Editing a minibinder against an ABM domain-containing protein from Botryosphaeriaceae

Target sequence: MSGVTVIAVITPKAEHKAVALEGFSRLAAEVEKNEPDCTVFRIHETEEGEFVIFQQYKTKAAWEAHQNSEYSKKARASSEAAGGLAKEPSVKVFSSTGTAGFGPR

Starting binder sequence: NKKKERKKKLYKAIAKIFKPRIEEVLKQIKDEKKRKRKKKIYKTQFKEIEDYYKDVLKNEPDIDILDFYDKIMDKMVKLILEIKSN

Structure prediction before any mutation:
């Protein structure tokens, strides 16, 4: 049974970064509490100051449920109200190629 | 207390984001009577949010920073949506 991996790249305006990170931390806390089928939800930052949220879900349905949760909708609405993004979010949904590459050491 | 200072810093960062955003929204209101009414709401409610955060930090000094974030953001978002409404 293959899961779903999701990468979301979110680019806040420079002076919004600290507040955006607190918002991502708040969202992550809700996901950890309420979504046992979300197995990974980690926030990373590029050298250019973009946030990369790496996510893994047991099924596509689990990822769709995450997107439709009230706290996910609230997080997006709050970001929109604040006008806090420098670029449109980029979201990629993907699966393992199976045998290419290697896992954690 | 360093934990209280981190929360105060967070409030100030949030306020610094929302104040110019709300002022931008107010400028887009063409009807002068509506704009003046909404500006009064903004000034009153922004001050109320400031007093609120001070009360939270006084009455709940050990509040988790993410819960504090949530409380402040909920009020700021509610305010800007009120300004945008009819």
């Amino acid at each position: 049974m293959s899961g779903v991996t999701v990468i979301a790249v979110i680019t806040p305006k420079a002076e919004h970064k600290a507040v955006a990170l607190e918002g991502f931390s708040r969202l992550a806390a809700e996901v950890e509490k309420n979504e046992p089928d979300c197995t990974v939800f980690r926030i990373h930052e590029t050298e250019e100051g973009e946030f990369v949220i790496f996510q893994q879900y047991k099924t596509k349905a689990a990822w769709e449920a995450h997107q439709n949760s009230e706290y996910s909708k609230k997080a997006r609405a709050s970001s929109e109200a604040a006008g806090g993004l420098a670029k449109e979010p980029s979201v990629k949904v993907f699966s393992s190629t199976g045998t290419a590459g290697f896992g954690p050491r | 207390n360093k934990k209280k200072e981190r929360k105060k810093k967070l409030y100030k960062a949030i306020a610094k984001i929302f104040k110019p955003r709300i002022e931008e929204v107010l400028k887009q209101i063409k009807d002068e009577k509506k704009r003046k009414r909404k500006k009064k709401i903004y000034k009153t409610q922004f001050k109320e949010i400031e007093d609120y955060y001070k009360d939270v930090l006084k009455n709940e000094p050990d509040i988790d920073i993410l819960d504090f974030y949530d409380k402040i953001m909920d009020k700021m978002v509610k305010l800007i949506l009120e300004i945008k409404s009819n």

The site is mainly helical. The binder's first helix sets Leu10 against target Glu22, Ile14 and Ile17 against Val19, and Phe18 and Arg21 against Ala82. On its third helix, Leu66, Tyr69 and Asp70 surround target Arg26, Asp74 pairs with target Lys74, and Val77 and Ile80 meet target Ala81. All structures and binding effects here are computed, with nothing measured by experiment.

Edits are always to the binder, and each mutant is compared with the incumbent, the best design so far.

1. Problem: What do A15E in the first helix and Y69W in the third do? Solution: Predicted affinity falls. Tyr69 lies against target Glu22, Gly23 and Arg26. The larger Trp keeps these neighbours, reaches Val19 and hydrogen-bonds to its backbone, while binder Met73 also meets Val19. Position 15 has no lasting target contact, so the contacts leave the decline unexplained.

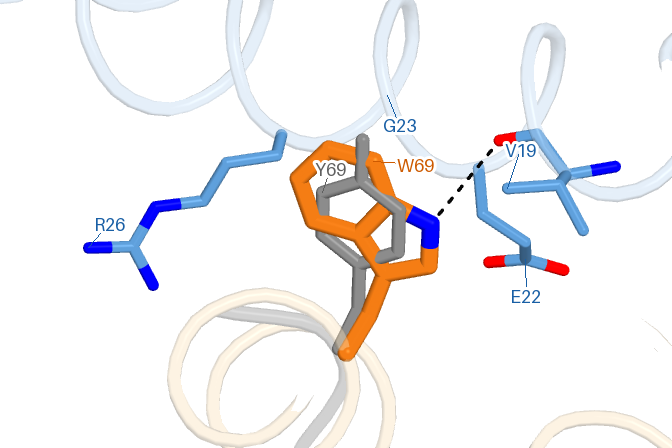
Y69W beside target Val19, Glu22, Gly23 and Arg26, with the old side chain gray, the new one orange and target residues blue. Throughout, dashed lines are the polar contacts of just the one model drawn; the text counts only contacts that most of the models share.

2. Problem: How does a mutant with A13L, L66M and Y69W fare? Solution: It is expected to be a much weaker binder. Leu13 rests on target Val19, which Ala only grazed, and Met66 touches Ser25 and Arg26 as Leu did. Trp69 gains Val19 but leaves Arg26, a loss that may contribute.

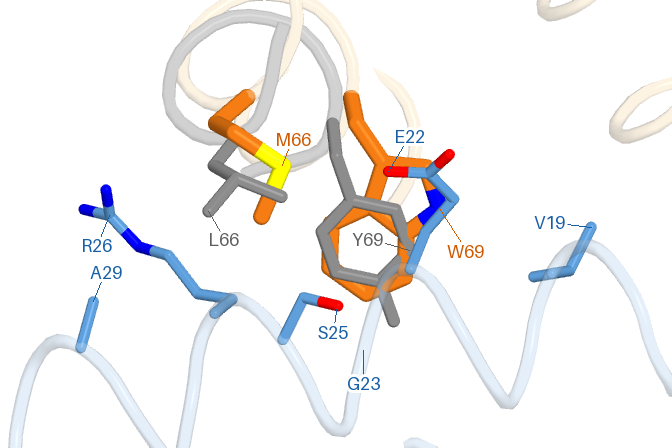
Y69W and L66M near target Val19, Glu22, Ser25 and Arg26.

3. Problem: What if Y69W comes with the loop edit D31N? Solution: Predicted affinity drops. Trp69 again adds the backbone hydrogen bond to target Val19 while keeping Tyr's neighbours, and residue 31 has no steady hold on the target in either form. An extra hydrogen bond evidently does not guarantee a better design.

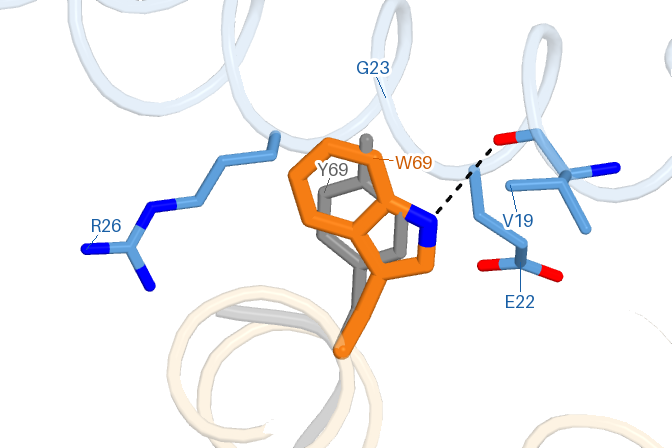
Y69W with target Val19, Glu22, Gly23 and Arg26.

4. Problem: What follows from A13R, R21H and Y69F? Solution: A weaker binder is expected. Arg13 touches target Ala18, and His21 preserves Arg's hydrogen bond to the Ala81 backbone and its contact with Ala82. Phe69, lacking Tyr's hydroxyl, exchanges Arg26 for Val19. That exchange may be costly, but the edits cannot be separated.

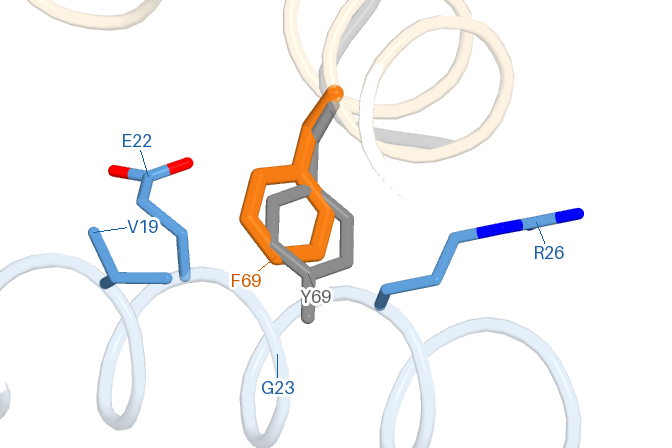
Y69F among target Val19, Glu22, Gly23 and Arg26.

5. Problem: How do K39L in the second helix and L66M affect binding? Solution: Predicted affinity falls sharply. Position 39 makes no regular target contact, and Met66 keeps Leu's partners, Ser25 and Arg26. The contacts show no cause, though flexible Met may fit this surface less well than branched Leu.

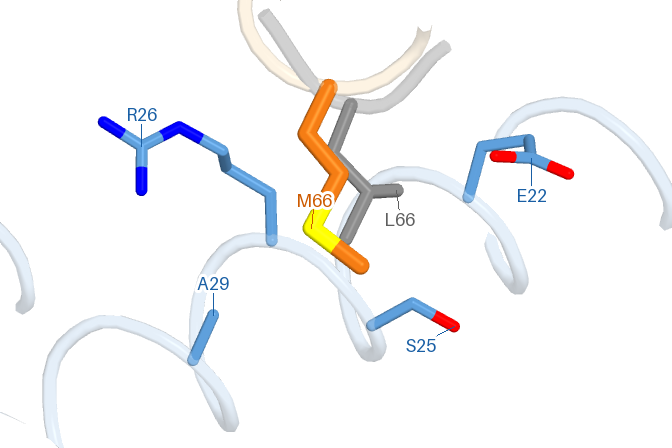
L66M facing target Glu22, Ser25, Arg26 and Ala29.

6. Problem: What happens with K43E and I80L? Solution: This mutant is expected to be a weaker binder. Leu80 sits against target Ala81 just as Ile did, and the charge reversal at 43 involves no stable target contact. Either side-chain shape or charge could matter, and the contacts do not say which.

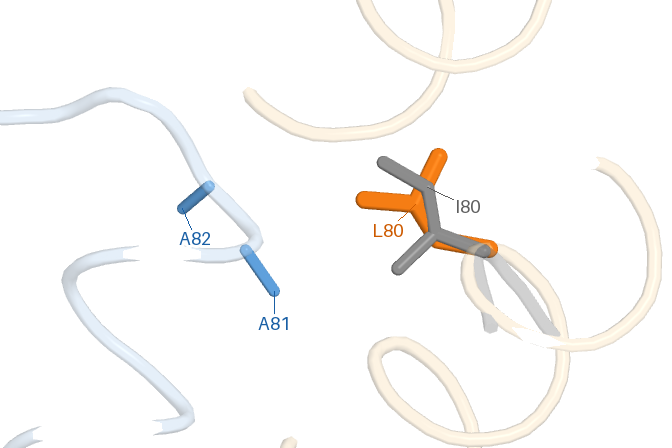
I80L next to target Ala81 and Ala82.

7. Problem: What comes of L66G, Y69L and D70S together? Solution: Predicted affinity declines. Gly66 replaces Leu's side-chain packing with a backbone hydrogen bond to target Arg26, and Leu69 retains only Glu22. Ser70 still touches Arg26 and hydrogen-bonds to target Lys74, but cannot form Asp's salt bridges to them. Less buried surface and lost charge pairing are plausible causes.

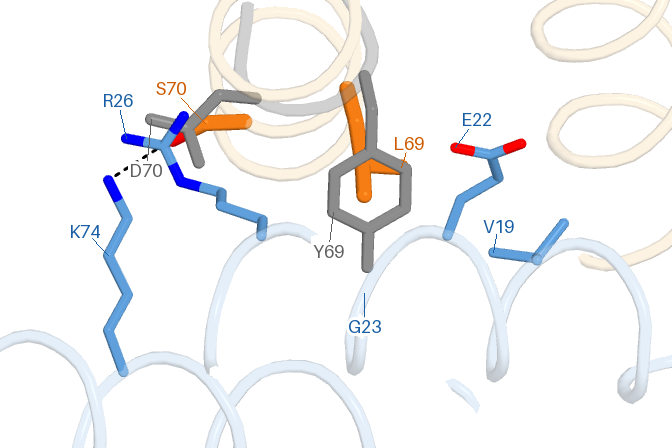
Y69L and D70S near target Glu22, Gly23, Arg26 and Lys74.

8. Problem: What if Y69W accompanies I41E and L57M in the second helix? Solution: Predicted affinity rises, and this mutant becomes the incumbent, carrying all three edits forward. Trp69 adds its familiar contacts with target Val19. Binder Arg21 gains a hydrogen bond to the Glu80 backbone and a contact with Gly83. Residues 41 and 57 make no steady target contact, but since earlier Trp69 mutants lost, they may help indirectly through the fold.

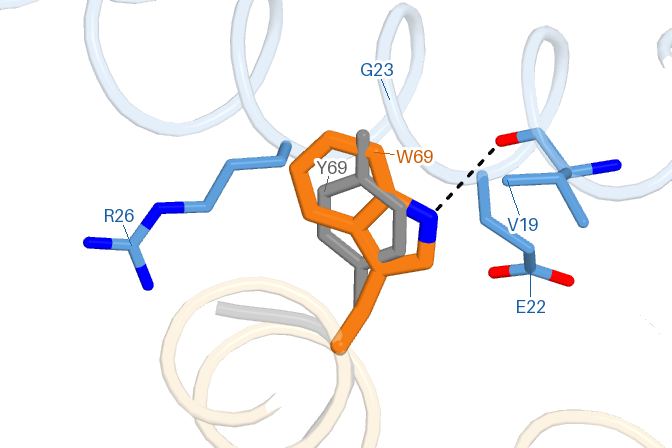
Y69W alongside target Val19, Glu22, Gly23 and Arg26.

9. Problem: How do F18Y and L66M compare with the new incumbent? Solution: A far weaker binder is expected. Tyr18 stays on target Ala82, and Met66 on Ser25 and Arg26. However, binder Arg21 lets go of Glu80 and Gly83, and Asp67 loses its salt bridge to Arg26, suggesting a shift across the interface.

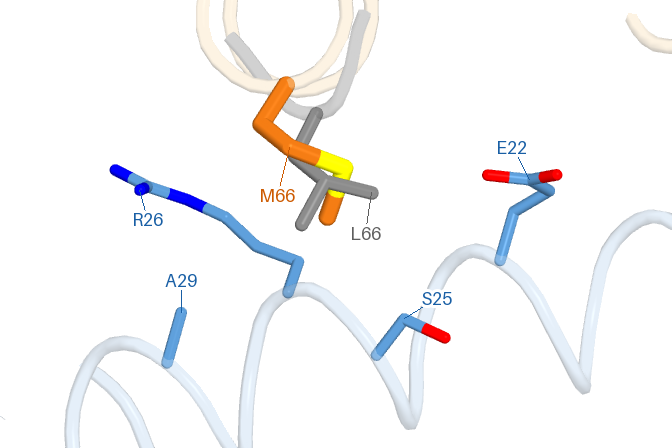
L66M by target Glu22, Ser25, Arg26 and Ala29.

10. Problem: What about Y11N, in the first helix, with L66M? Solution: Predicted affinity falls steeply. The mutant cannot be placed reliably on the target, so its contacts cannot be read. Tyr11 had no persistent target contact, though replacing its ring could disturb the binder's own packing.

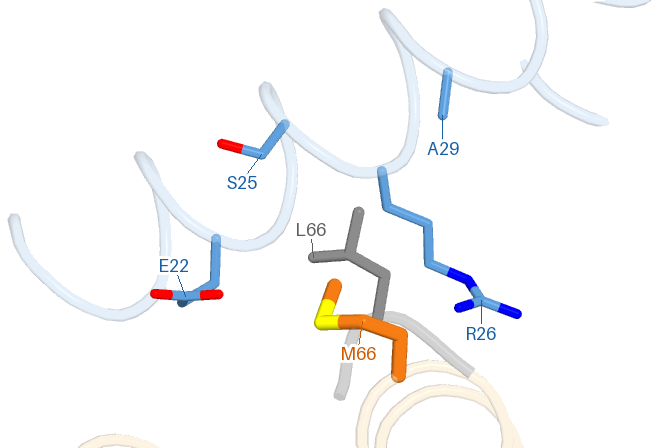
L66M with target Glu22, Ser25, Arg26 and Ala29.

11. Problem: Where do V25L, K54D and L66M lead? Solution: The mutant is expected to be a much weaker binder. Binder positions 25 and 54 do not steadily engage the target, and Met66 keeps Leu's neighbours. As in mutant 9, Arg21 releases target Glu80 and Gly83, and the Asp67 bridge to Arg26 disappears.

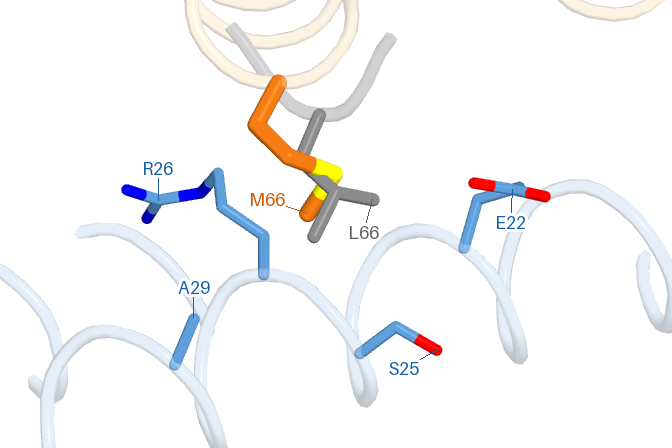
L66M near target Glu22, Ser25, Arg26 and Ala29.

12. Problem: What is the effect of V56I in the second helix with L66M? Solution: Predicted affinity falls, though less than with the earlier Met66 mutants. Residue 56 has no lasting target contact, and Met66 remains on Ser25 and Arg26. Target Arg26 loses both Asp67 and Trp69, hinting that Met unsettles the group around it.

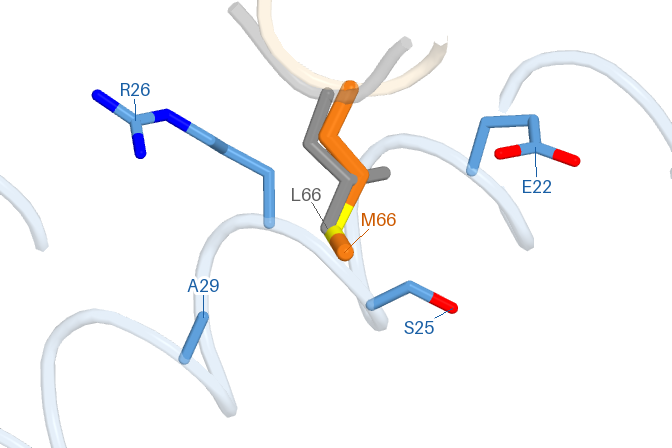
L66M opposite target Glu22, Ser25, Arg26 and Ala29.

13. Problem: How do E32K in the second helix and W69Y fare? Solution: This mutant is expected to be a stronger binder and becomes the incumbent, with Lys32 and Tyr69 joining Glu41 and Met57. Tyr69 gives up target Val19 but keeps Glu22, Gly23 and Arg26. Salt bridges from Asp67 to Arg26 and from Asp70 to target Lys74 vanish, and Asp70 nears the like-charged Glu30. With Lys32 making no steady target contact, the contacts do not explain the gain.

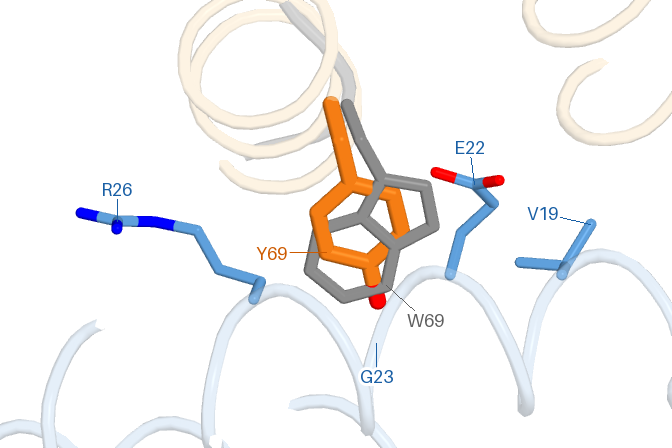
W69Y beside target Val19, Glu22, Gly23 and Arg26.

14. Problem: What do the third-helix edits I65V, L66M and Y69W bring? Solution: Predicted affinity drops a long way. Val65 loses Ile's faint touch on target Glu22, Met66 holds Arg26 but leaves Ser25, and Trp69 matches Tyr's contacts. Binder Met73 reaches Val19 and Asp70 moves away from Glu30, but poorer packing around 65 and 66 may outweigh both.

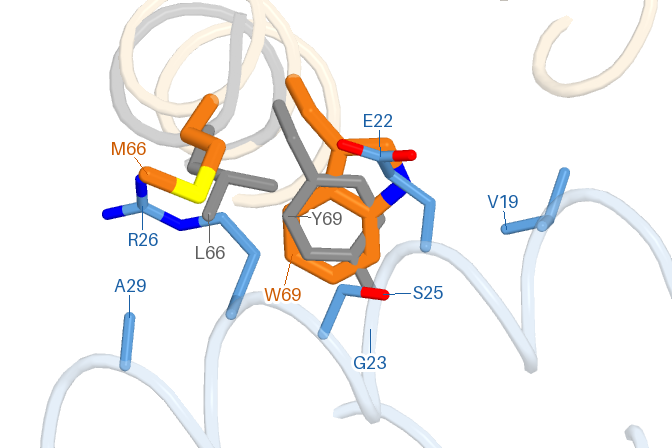
Y69W and L66M around target Glu22, Gly23, Ser25 and Arg26.

15. Problem: What happens under Y69Q and V77F? Solution: A much weaker binder is expected, and no dependable bound arrangement emerges. Gln removes the ring that covered target Glu22, Gly23 and Arg26, while Phe puts a bulky ring where Val met Ser78 and Ala81. Lost packing, crowding or both could be responsible.

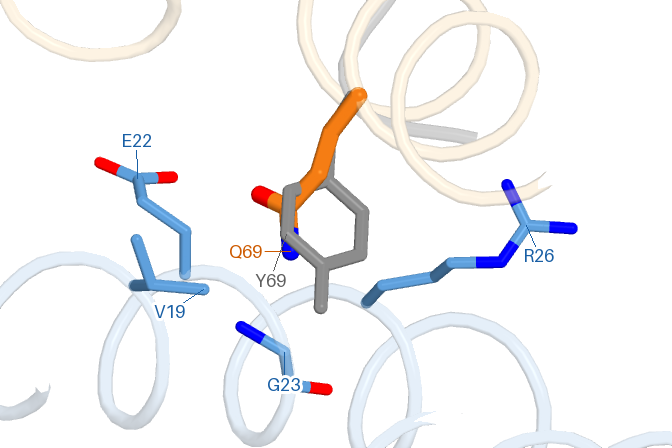
Y69Q with target Val19, Glu22, Gly23 and Arg26.

16. Problem: How does the combination of A13L, K16I and Y69W perform? Solution: Predicted affinity goes down. Leu13 and Trp69 both reach target Val19, Trp with its backbone hydrogen bond, while Ile16 finds no steady partner. Binder Ile17 gains Glu15, the salt bridges lost in mutant 13 return, and Asp70 leaves Glu30. These apparently helpful changes give no account of the decline.

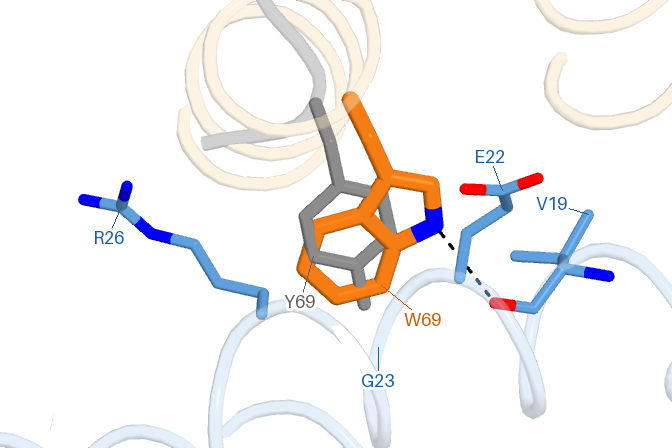
Y69W against target Val19, Glu22, Gly23 and Arg26.

17. Problem: What do L66M and Y69W do with no other edit? Solution: Predicted affinity falls heavily. Met66 keeps target Ser25 and Arg26, Trp69 adds Val19, and Asp70 regains target Lys74 while leaving Glu30. The contacts offer no reason, but every Met66 mutant has lost, which makes Met the likelier culprit even though it is never tested alone.

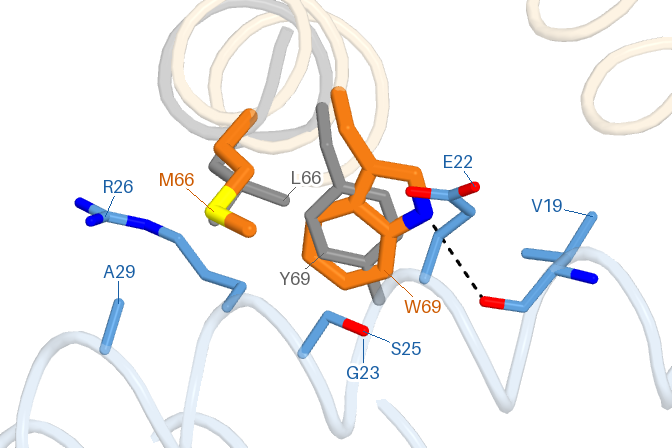
Y69W and L66M beside target Val19, Glu22, Ser25 and Arg26.

18. Problem: What results from R21K, D67A and D70S? Solution: The mutant is expected to be a far weaker binder, and its position on the target is uncertain. Lys lacks the broad guanidinium group of Arg21, which hydrogen-bonded to the backbone of target Glu80 and Ala81. Asp67 only brushed Arg26, but Ser70 removes a salt bridge to it. Both ends of the interface may therefore suffer.

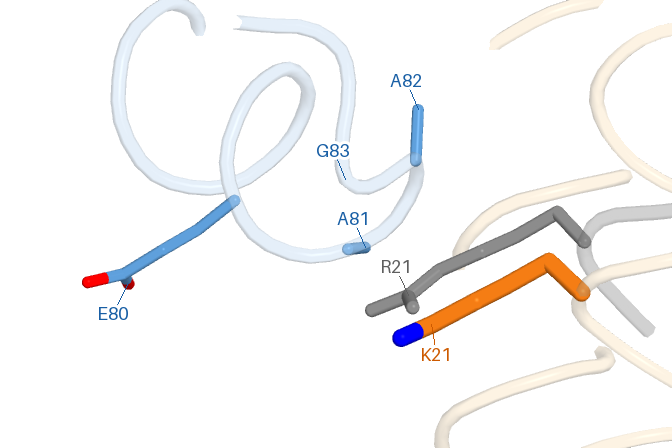
R21K near target Glu80, Ala81, Ala82 and Gly83.

The best design is mutant 13, with a confidently modelled interface and higher predicted affinity than the start. It differs by E32K, I41E and L57M, all in the second helix and none in steady contact with the target.

Final binder sequence: NKKKERKKKLYKAIAKIFKPRIEEVLKQIKDKKKRKRKKKEYKTQFKEIEDYYKDVMKNEPDIDILDFYDKIMDKMVKLILEIKSN

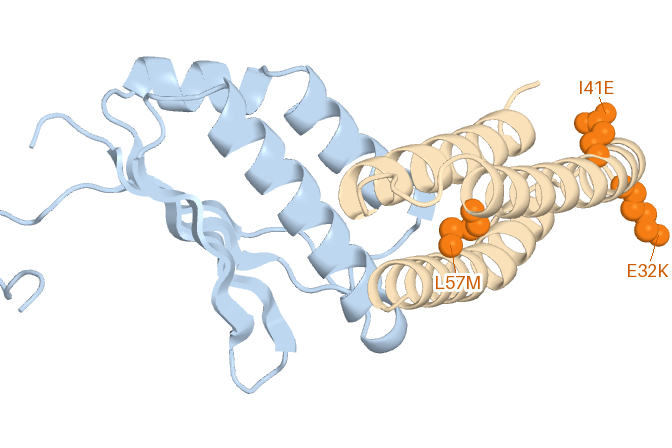
The final complex, with the target pale blue, the binder pale orange and side chains that differ from the start as orange spheres.

What does this target want? The predictions favor keeping Leu66 against target Ser25 and Arg26, an aromatic ring at 69 over Glu22, Gly23 and Arg26, and acidic Asp70 and Asp74 paired with target Arg26 and Lys74 respectively. Tyr69 serves in the best design, while Trp has a mixed showing. At the other end they favor Arg21 bonding to the Glu80 and Ala81 backbone, with Phe18 on Ala82 and Val77 and Ile80 on Ala81. Nonpolar Leu10, Ile14 and Ile17 complete the interface, although they are never varied.

The predictions most consistently disfavor Met66. They also go against mutants that lose the ring at 69 or the charge at 70, enlarge 13 or 77, or replace Arg21, though each of these edits comes with others. Added contacts alone are a poor guide, and residues away from the interface deserve attention too.